Client: Which surface of the target does this nanobody cover?

Consultant: It covers a helical stretch and neighbouring strands of SH3 domain-binding glutamic acid-rich-like protein 3 from Clupeocephala, where hydrophobic side chains lie among charged ones. Every structure and binding outcome here comes from prediction, and none from measurement.

Client: Here is the target: MRKGTARSDNIQPVSTPKLFAVSDLRKTPKKVKSQQAEVMRILESKSIKYELIDISVGGAVRDEMRSKSGNPTAIPPQIFNEDQYCGNYDMFSEAVEADTVEQFLKIA

And the starting nanobody: QVQLQESGGGLVQAGGSLRLSCAASGSTSPILVMGWYRQAPGKQREFVAISSDDGPRYAGSVKGRFTISRDNAKNTVYLQMNSLEPEDTAVYYCNVLISLRSYWGQGTQVTVSA

Here is the predicted structure of the unmutated complex.
């Protein structure tokens, strides 16, 4: 596992999807808990690497997620690849049903 | 292009202190989070400390011994490590979050001898 390896490496890794989620489950709404867990489960079952970004570490991180998703009230999970918004749980779920997860994540 | 320069590692006897530094350069966006992780041989990388707009957070194993601080004018994060123990031996990695992207340093070795 080589997340965040030095940016000056000449080897170009495949871009890694980023999953914005909440790590403190005690105060997390049940819907958010189940949705982010389902995304993680499916990505792991497909052996798709992803980076987890915990929005509970600071309000600025949550605000950035909302700004870049184009939805000022966005809730986790929200999925990005580099600077591109991939979608929320509903869009991910549609991609799973269509067997287009890799295309949704912009890794295929 | 964002670059991270870590420094301050080395060899120290148990009970000693070290101060790690990580300077971030090349960013045109605010740095949202700066922090430190560590990886001992044969183990997974683990959280040590972060600094964000909500203040500092620490792993339980270092709380009270390590202090994270940040100089925003220099885009530099520091980790003051006091009362070091052999189990603190690891490669320490600087990590920053800028916008939606996470960046990692190359790591600096900290070795604590008994």
């Amino acid at each position: 596992m080589r997340k965040g390896t030095a940016r000056s490496d000449n080897i170009q890794p495949v871009s890694t999807p980023k999953l914005f989620a909440v790590s403190d489950l005690r105060k997390t709404p049940k819907k958010v808990k189940s949705q982010q867990a389902e995304v993680m489960r499916i990505l792991e079952s497909k052996s798709i690497k992803y980076e987890l970004i915990d929005i509970s570490v600071g309000g600025a991180v949550r605000d950035e997620m909302r700004s870049k998703s184009g939805n000022p009230t966005a809730i986790p999970p929200q999925i990005f690849n580099e600077d591109q918004y991939c979608g929320n749980y509903d869009m991910f779920s549609e991609a799973v049903e269509a067997d287009t997860v890799e295309q949704f994540l912009k890794i295929a | 292009q964002v670059q991270l320069q870590e420094s301050g590692g080395g060899l120290v006897q148990a009970g000693g202190s070290l101060r790690l530094s990580c300077a971030a350069s090349g960013s045109t966006s605010p740095i949202l989070v700066m922090g430190w992780y560590r990886q001992a041989p044969g183990k997974q990388r683990e959280f040590v400390a972060i600094s964000s707009d909500d203040g500092p957070r620490y792993a339980g194993s270092v709380k009270g011994r390590f202090t994270i601080s940040r100089d925003n004018a220099k885009n530099t994060v520091y980790l003051q490590m006091n009362s070091l123990e052999p189990e603190d031996t690891a490669v320490y990695y600087c990590n920053v979050l800028i916008s939606l992207r996470s960046y990692w340093g190359q790591g600096t070795q900290v070795t604590v001898s008994a």

Numbering runs sequentially along each chain, with no antibody scheme. The first trial changes L to F at position 97 in the binder's CDR3, where leucine rests against target I53 and V61. What happens?

Consultant: Predicted binding is weaker than for the reference, meaning the best design so far, here the starting one. The variant has no reliable placement on the target. Phenylalanine may be too bulky for this hydrophobic spot.

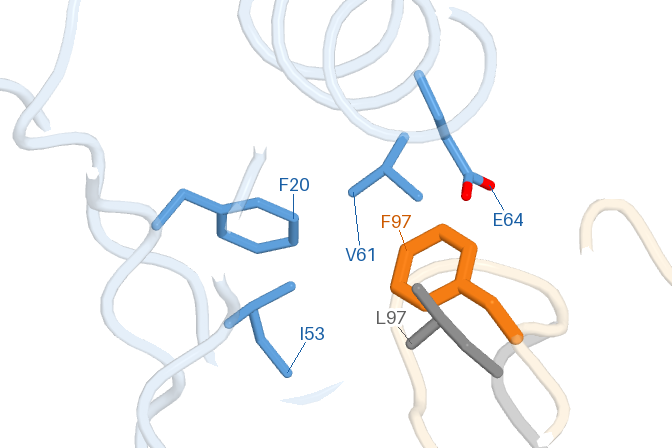
L to F at position 97, with the old side chain gray, the new one orange, and target F20, I53, V61 and E64 blue. Throughout, dashed lines are the polar contacts of just the one model drawn; some don't hold up in repeat predictions, and the text doesn't count them.

Client: Binder R101, also in CDR3, forms a salt bridge with target E82. What about R to T at position 101?

Consultant: It comes out behind in the prediction, with its binding geometry unresolved. Threonine is short and neutral, so the lost charge pairing is the likely cost.

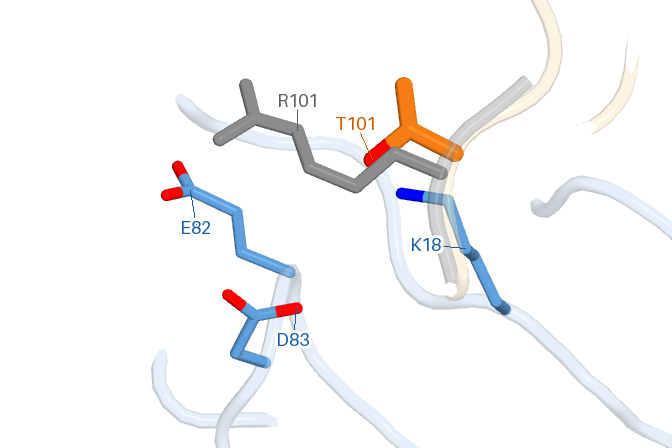
R to T at position 101, near target K18, E82 and D83.

Client: In CDR1, binder L32 lies against target V61 and E64. How does L to Y at position 32 fare?

Consultant: Predicted affinity decreases. No dependable arrangement emerges, but a large aromatic ring may fit the helix less well than leucine.

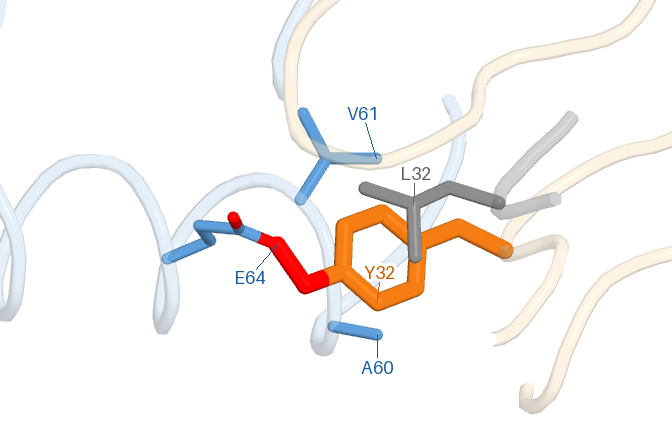
L to Y at position 32, beside target A60, V61 and E64.

Client: And L to Y at position 100? That CDR3 leucine touches target F20, E64, K68 and F80.

Consultant: The variant is predicted to bind more weakly, and its contacts are uncertain. Despite the aromatic neighbours, there may be too little room for tyrosine.

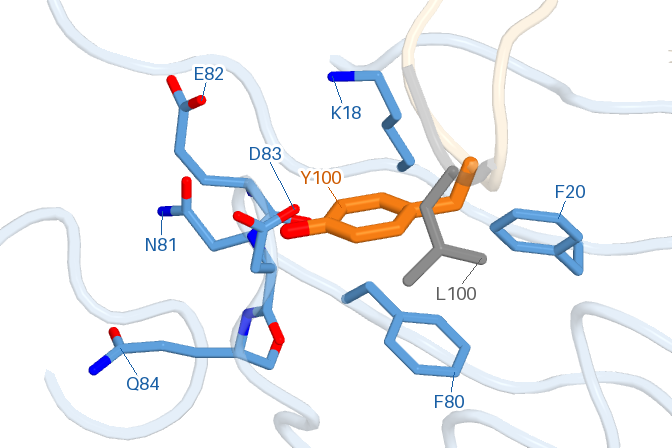
L to Y at position 100, overlaid on the earlier design's pose, with target F20, F80, E82 and D83.

Client: Binder R57 in CDR2 only grazes target D54, S56 and V57. What does R to G at position 57 do?

Consultant: It falls behind in the prediction, so the starting design remains the reference. The variant cannot be placed with confidence, and such light contacts hardly explain the loss. Glycine might make the loop too flexible.

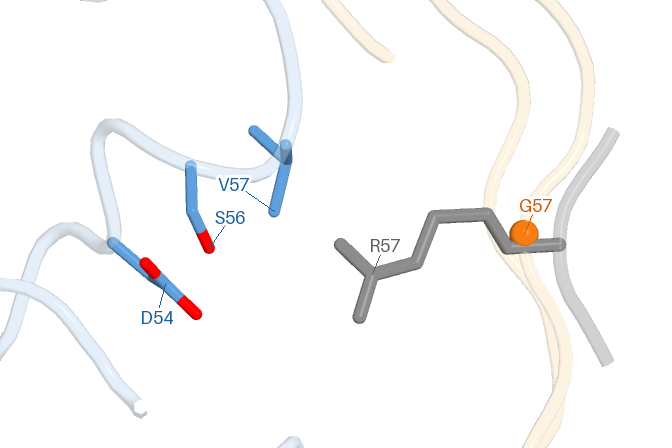
R to G at position 57, with target D54, S56 and V57.

Client: What about L to I at position 100, replacing the leucine that meets target F20, E64, K68 and F80?

Consultant: Predicted binding is stronger, and this becomes the reference. Isoleucine keeps target F20, K68 and F80, and touches D83 in place of E64. It has leucine's size but branches closer to the backbone, a shape that probably suits this patch better.

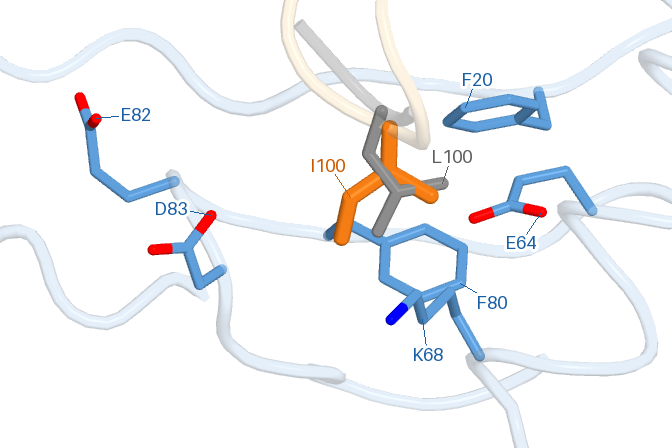
L to I at position 100, among target F20, E64, K68, F80 and D83.

Client: In CDR2, binder S52 hydrogen-bonds to the backbone of target V57. What follows from S to D at position 52?

Consultant: Predicted affinity decreases sharply, leaving no trustworthy pose. Charged aspartate cannot donate a hydrogen bond as serine can, and burying it against the backbone is probably costly.

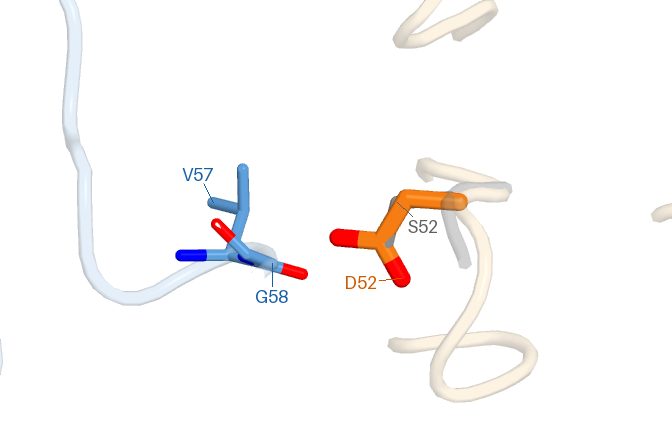
S to D at position 52, overlaid on the earlier design's pose, with target V57 and G58.

Client: Binder S99 in CDR3 touches target E64 and hydrogen-bonds to it. How about S to I at position 99?

Consultant: That comes out far behind in the prediction, without a settled binding mode. Isoleucine lacks the hydroxyl and presumably crowds the glutamate with nonpolar bulk.

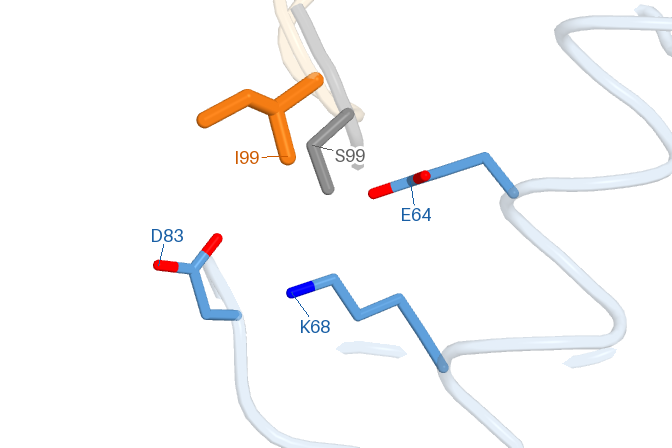
S to I at position 99, near target E64, K68 and D83.

Client: Binder P30 in CDR1 makes no consistent contact with the target. What does P to R at position 30 bring?

Consultant: The design is predicted to bind more tightly and becomes the reference, carrying I100 along. The arginine forms a salt bridge with target E64. Its length and positive charge likely let an idle position reach the acidic helix, though removing proline could also matter.

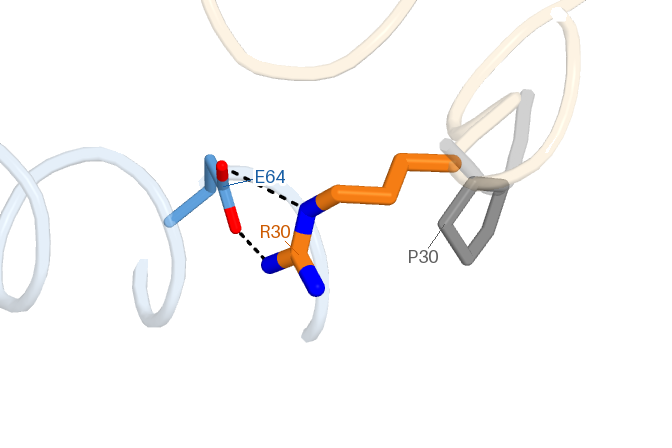
P to R at position 30, with target E64.

Client: And S to R at position 52, where the serine bonds to the backbone of target V57?

Consultant: Predicted binding is much weaker, and the complex is poorly defined. Since both charges do badly here, I infer that this close approach to the backbone needs a small, neutral side chain.

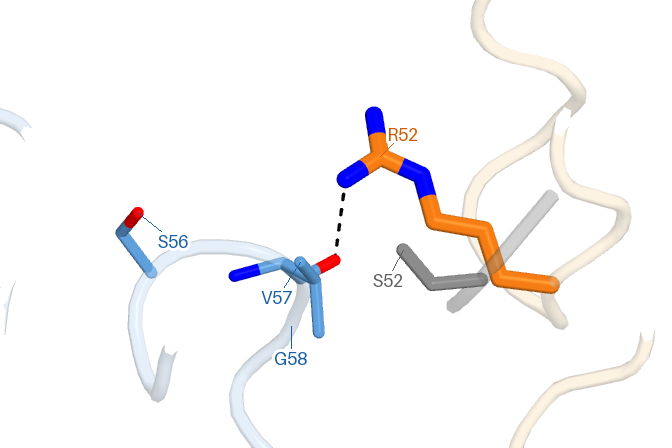
S to R at position 52, beside target S56, V57 and G58.

Client: In the current reference, binder R57 hydrogen-bonds to the backbone of target S56 and leans on V57. What about R to Y at position 57?

Consultant: Predicted affinity decreases. Tyrosine still meets target V57, and binder R101 gains packing against target E82, but the backbone hydrogen bond disappears. That loss may outweigh the added packing.

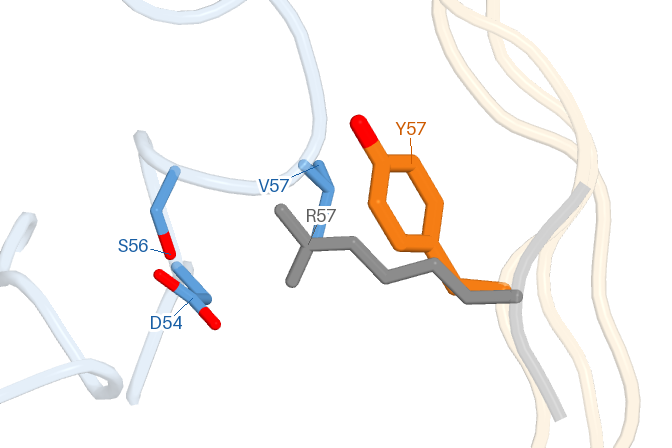
R to Y at position 57, with target D54, S56 and V57.

Client: How does S to D at position 99 compare, given the serine's hydrogen bond to target E64?

Consultant: It is predicted to bind far more weakly. No reliable contacts can be read, but replacing a hydrogen-bond donor with a negative charge beside glutamate probably causes repulsion.

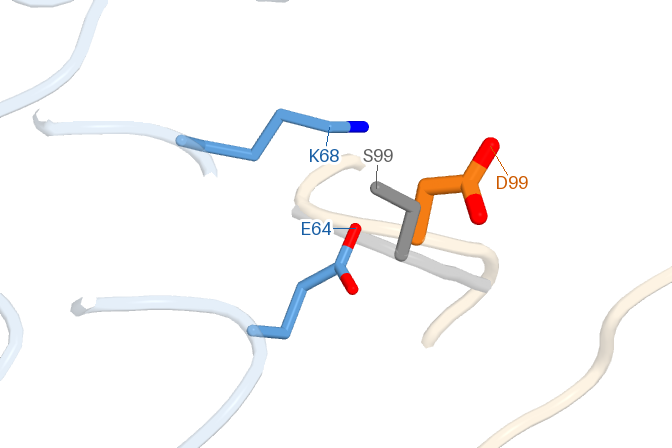
S to D at position 99, near target E64 and K68.

Client: What about L to V at position 97, where the leucine sits against target I53 and V61?

Consultant: The prediction puts it far behind. Valine keeps no lasting contact with the target. Although hydrophobic, it is a carbon shorter and apparently cannot span the gap.

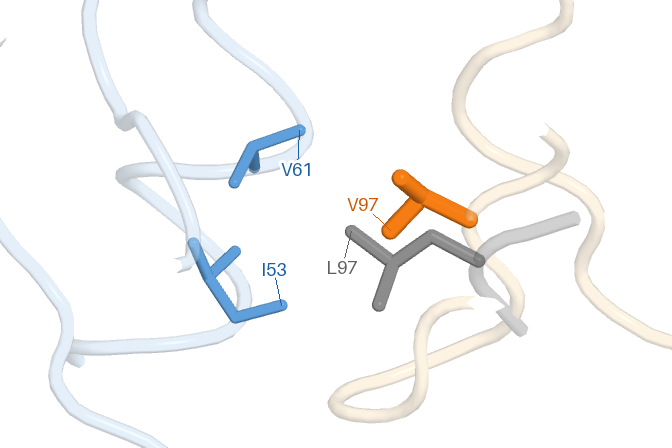
L to V at position 97, with target I53 and V61.

Client: Binder I100 nestles against target F20, K68, F80 and D83. What happens with I to Y at position 100?

Consultant: There is a large decrease in predicted affinity, and no convincing placement. Tyrosine now trails both leucine and isoleucine, which suggests a site sized for a compact aliphatic group.

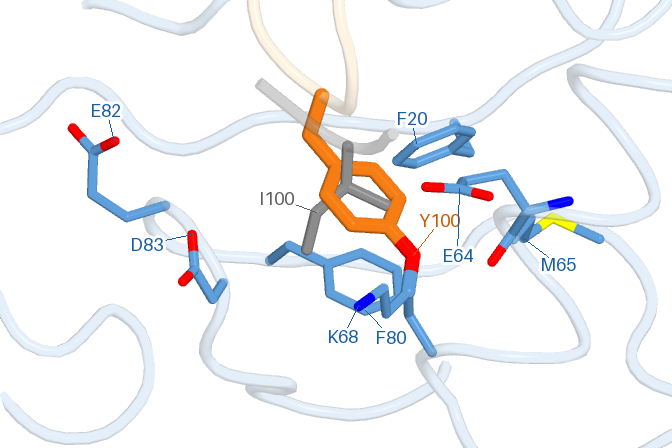
I to Y at position 100, among target F20, K68, F80 and D83.

Client: Binder L32 now contacts target A60, V61 and E64. And L to N at position 32?

Consultant: Predicted binding is far weaker, with the nanobody's position uncertain. Asparagine is close to leucine in size but polar, so it probably gives up hydrophobic packing against the helix.

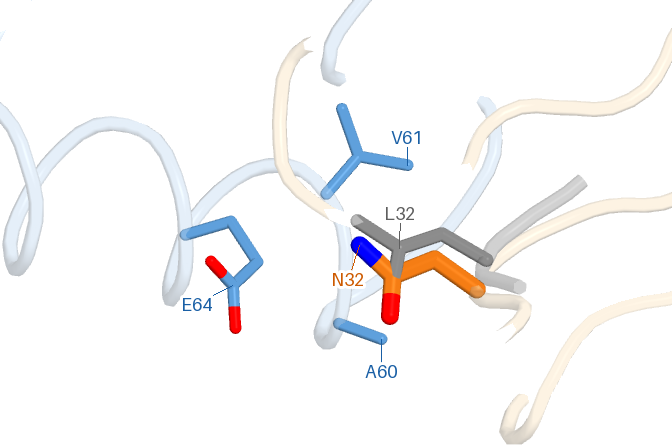
L to N at position 32, beside target A60, V61 and E64.

Client: What does L to A at position 97 do, in place of the leucine touching target I53 and V61?

Consultant: It comes out far behind in the prediction and yields no clear pose. A methyl group likely leaves those residues uncovered. Taken with valine and phenylalanine, this points to a narrow preference for leucine's reach and shape.

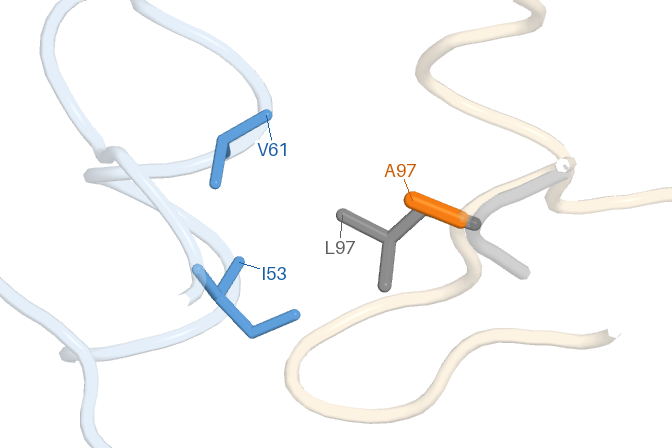
L to A at position 97, overlaid on the earlier design's pose, with target I53 and V61.

Client: And S to Y at position 99, replacing the serine bonded to target E64?

Consultant: Predicted affinity decreases greatly, and the geometry is left in doubt. Tyrosine has a hydroxyl too, but its ring probably holds that group too far out to stand in for serine's.

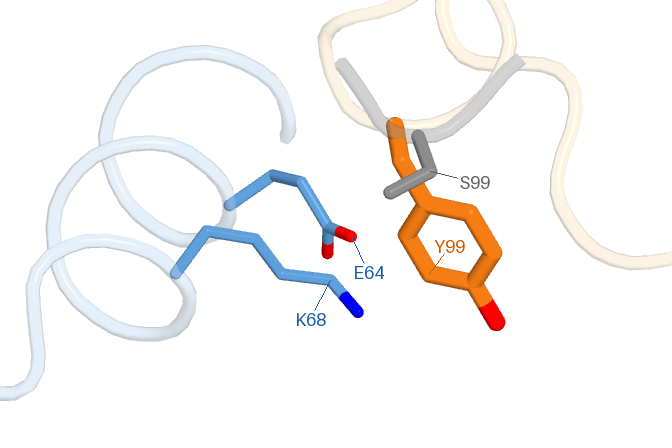
S to Y at position 99, overlaid on the earlier design's pose, with target E64 and K68.

Client: Binder V33 in CDR1 just brushes target V57 and V61. How does V to T at position 33 fare?

Consultant: It comes out ahead in the prediction and is kept. Threonine touches the same residues just as lightly, while binder D54 gains a hydrogen bond to the backbone of target G59. The substitution may subtly reposition CDR2, but its own contacts do not explain the gain.

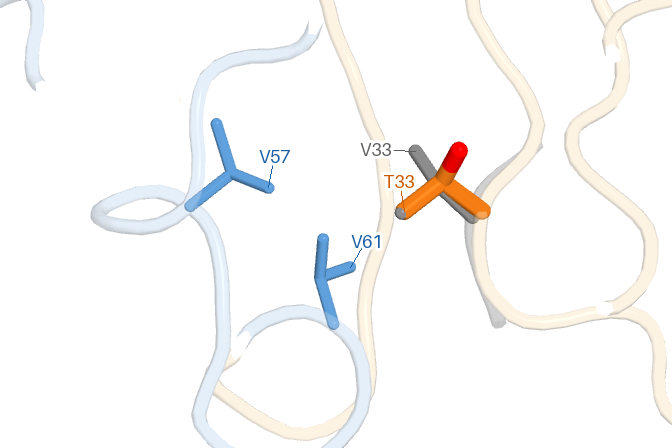
V to T at position 33, near target V57 and V61.

Client: Which design is best overall?

Consultant: The one combining L to I at position 100, P to R at position 30 and V to T at position 33. Its predicted binding is much stronger than the starting design's, though the modelled interface carries only moderate confidence.

Its sequence is: QVQLQESGGGLVQAGGSLRLSCAASGSTSRILTMGWYRQAPGKQREFVAISSDDGPRYAGSVKGRFTISRDNAKNTVYLQMNSLEPEDTAVYYCNVLISIRSYWGQGTQVTVSA

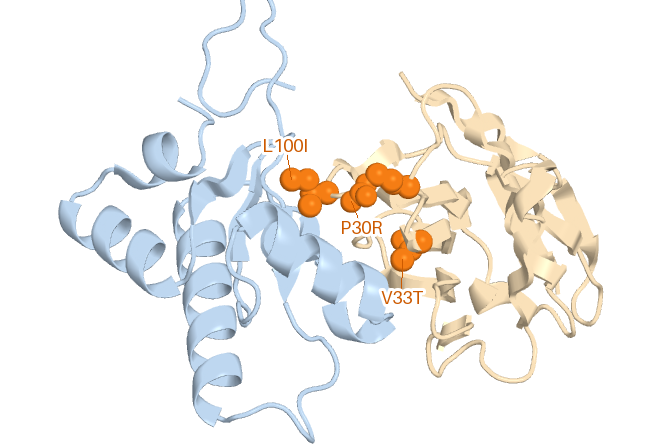
The whole final complex, with the target pale blue, the binder pale orange, and side chains that differ from the start as orange spheres.

Client: So what does this target want from a binder?

Consultant: The predictions favor a centre of closely fitted aliphatic side chains: binder L32 against target V61 and E64, L97 against target I53 and V61, and I100 against target F20 and F80. They also favor small hydrogen-bonding residues where the chains approach closely, with binder S52 at the backbone of target V57 and binder S99 at target E64.

Around that centre, arginines suit the acidic surface. Binder R30 pairs with target E64, and binder R101 with target E82 and D83, while binder R57 reaches the backbone of target S56. Threonine is preferred to valine at position 33, perhaps indirectly. Binder I50, D53, D54, S102 and W104 also make modelled contacts, but no trial tests alternatives there.

The predictions argue against aromatic rings at binder positions 32, 97 and 100, shorter side chains at 97, and a polar replacement at 32. They also disfavor giving up the arginines at 57 and 101, or putting bulk or charge in place of the serines at 52 and 99.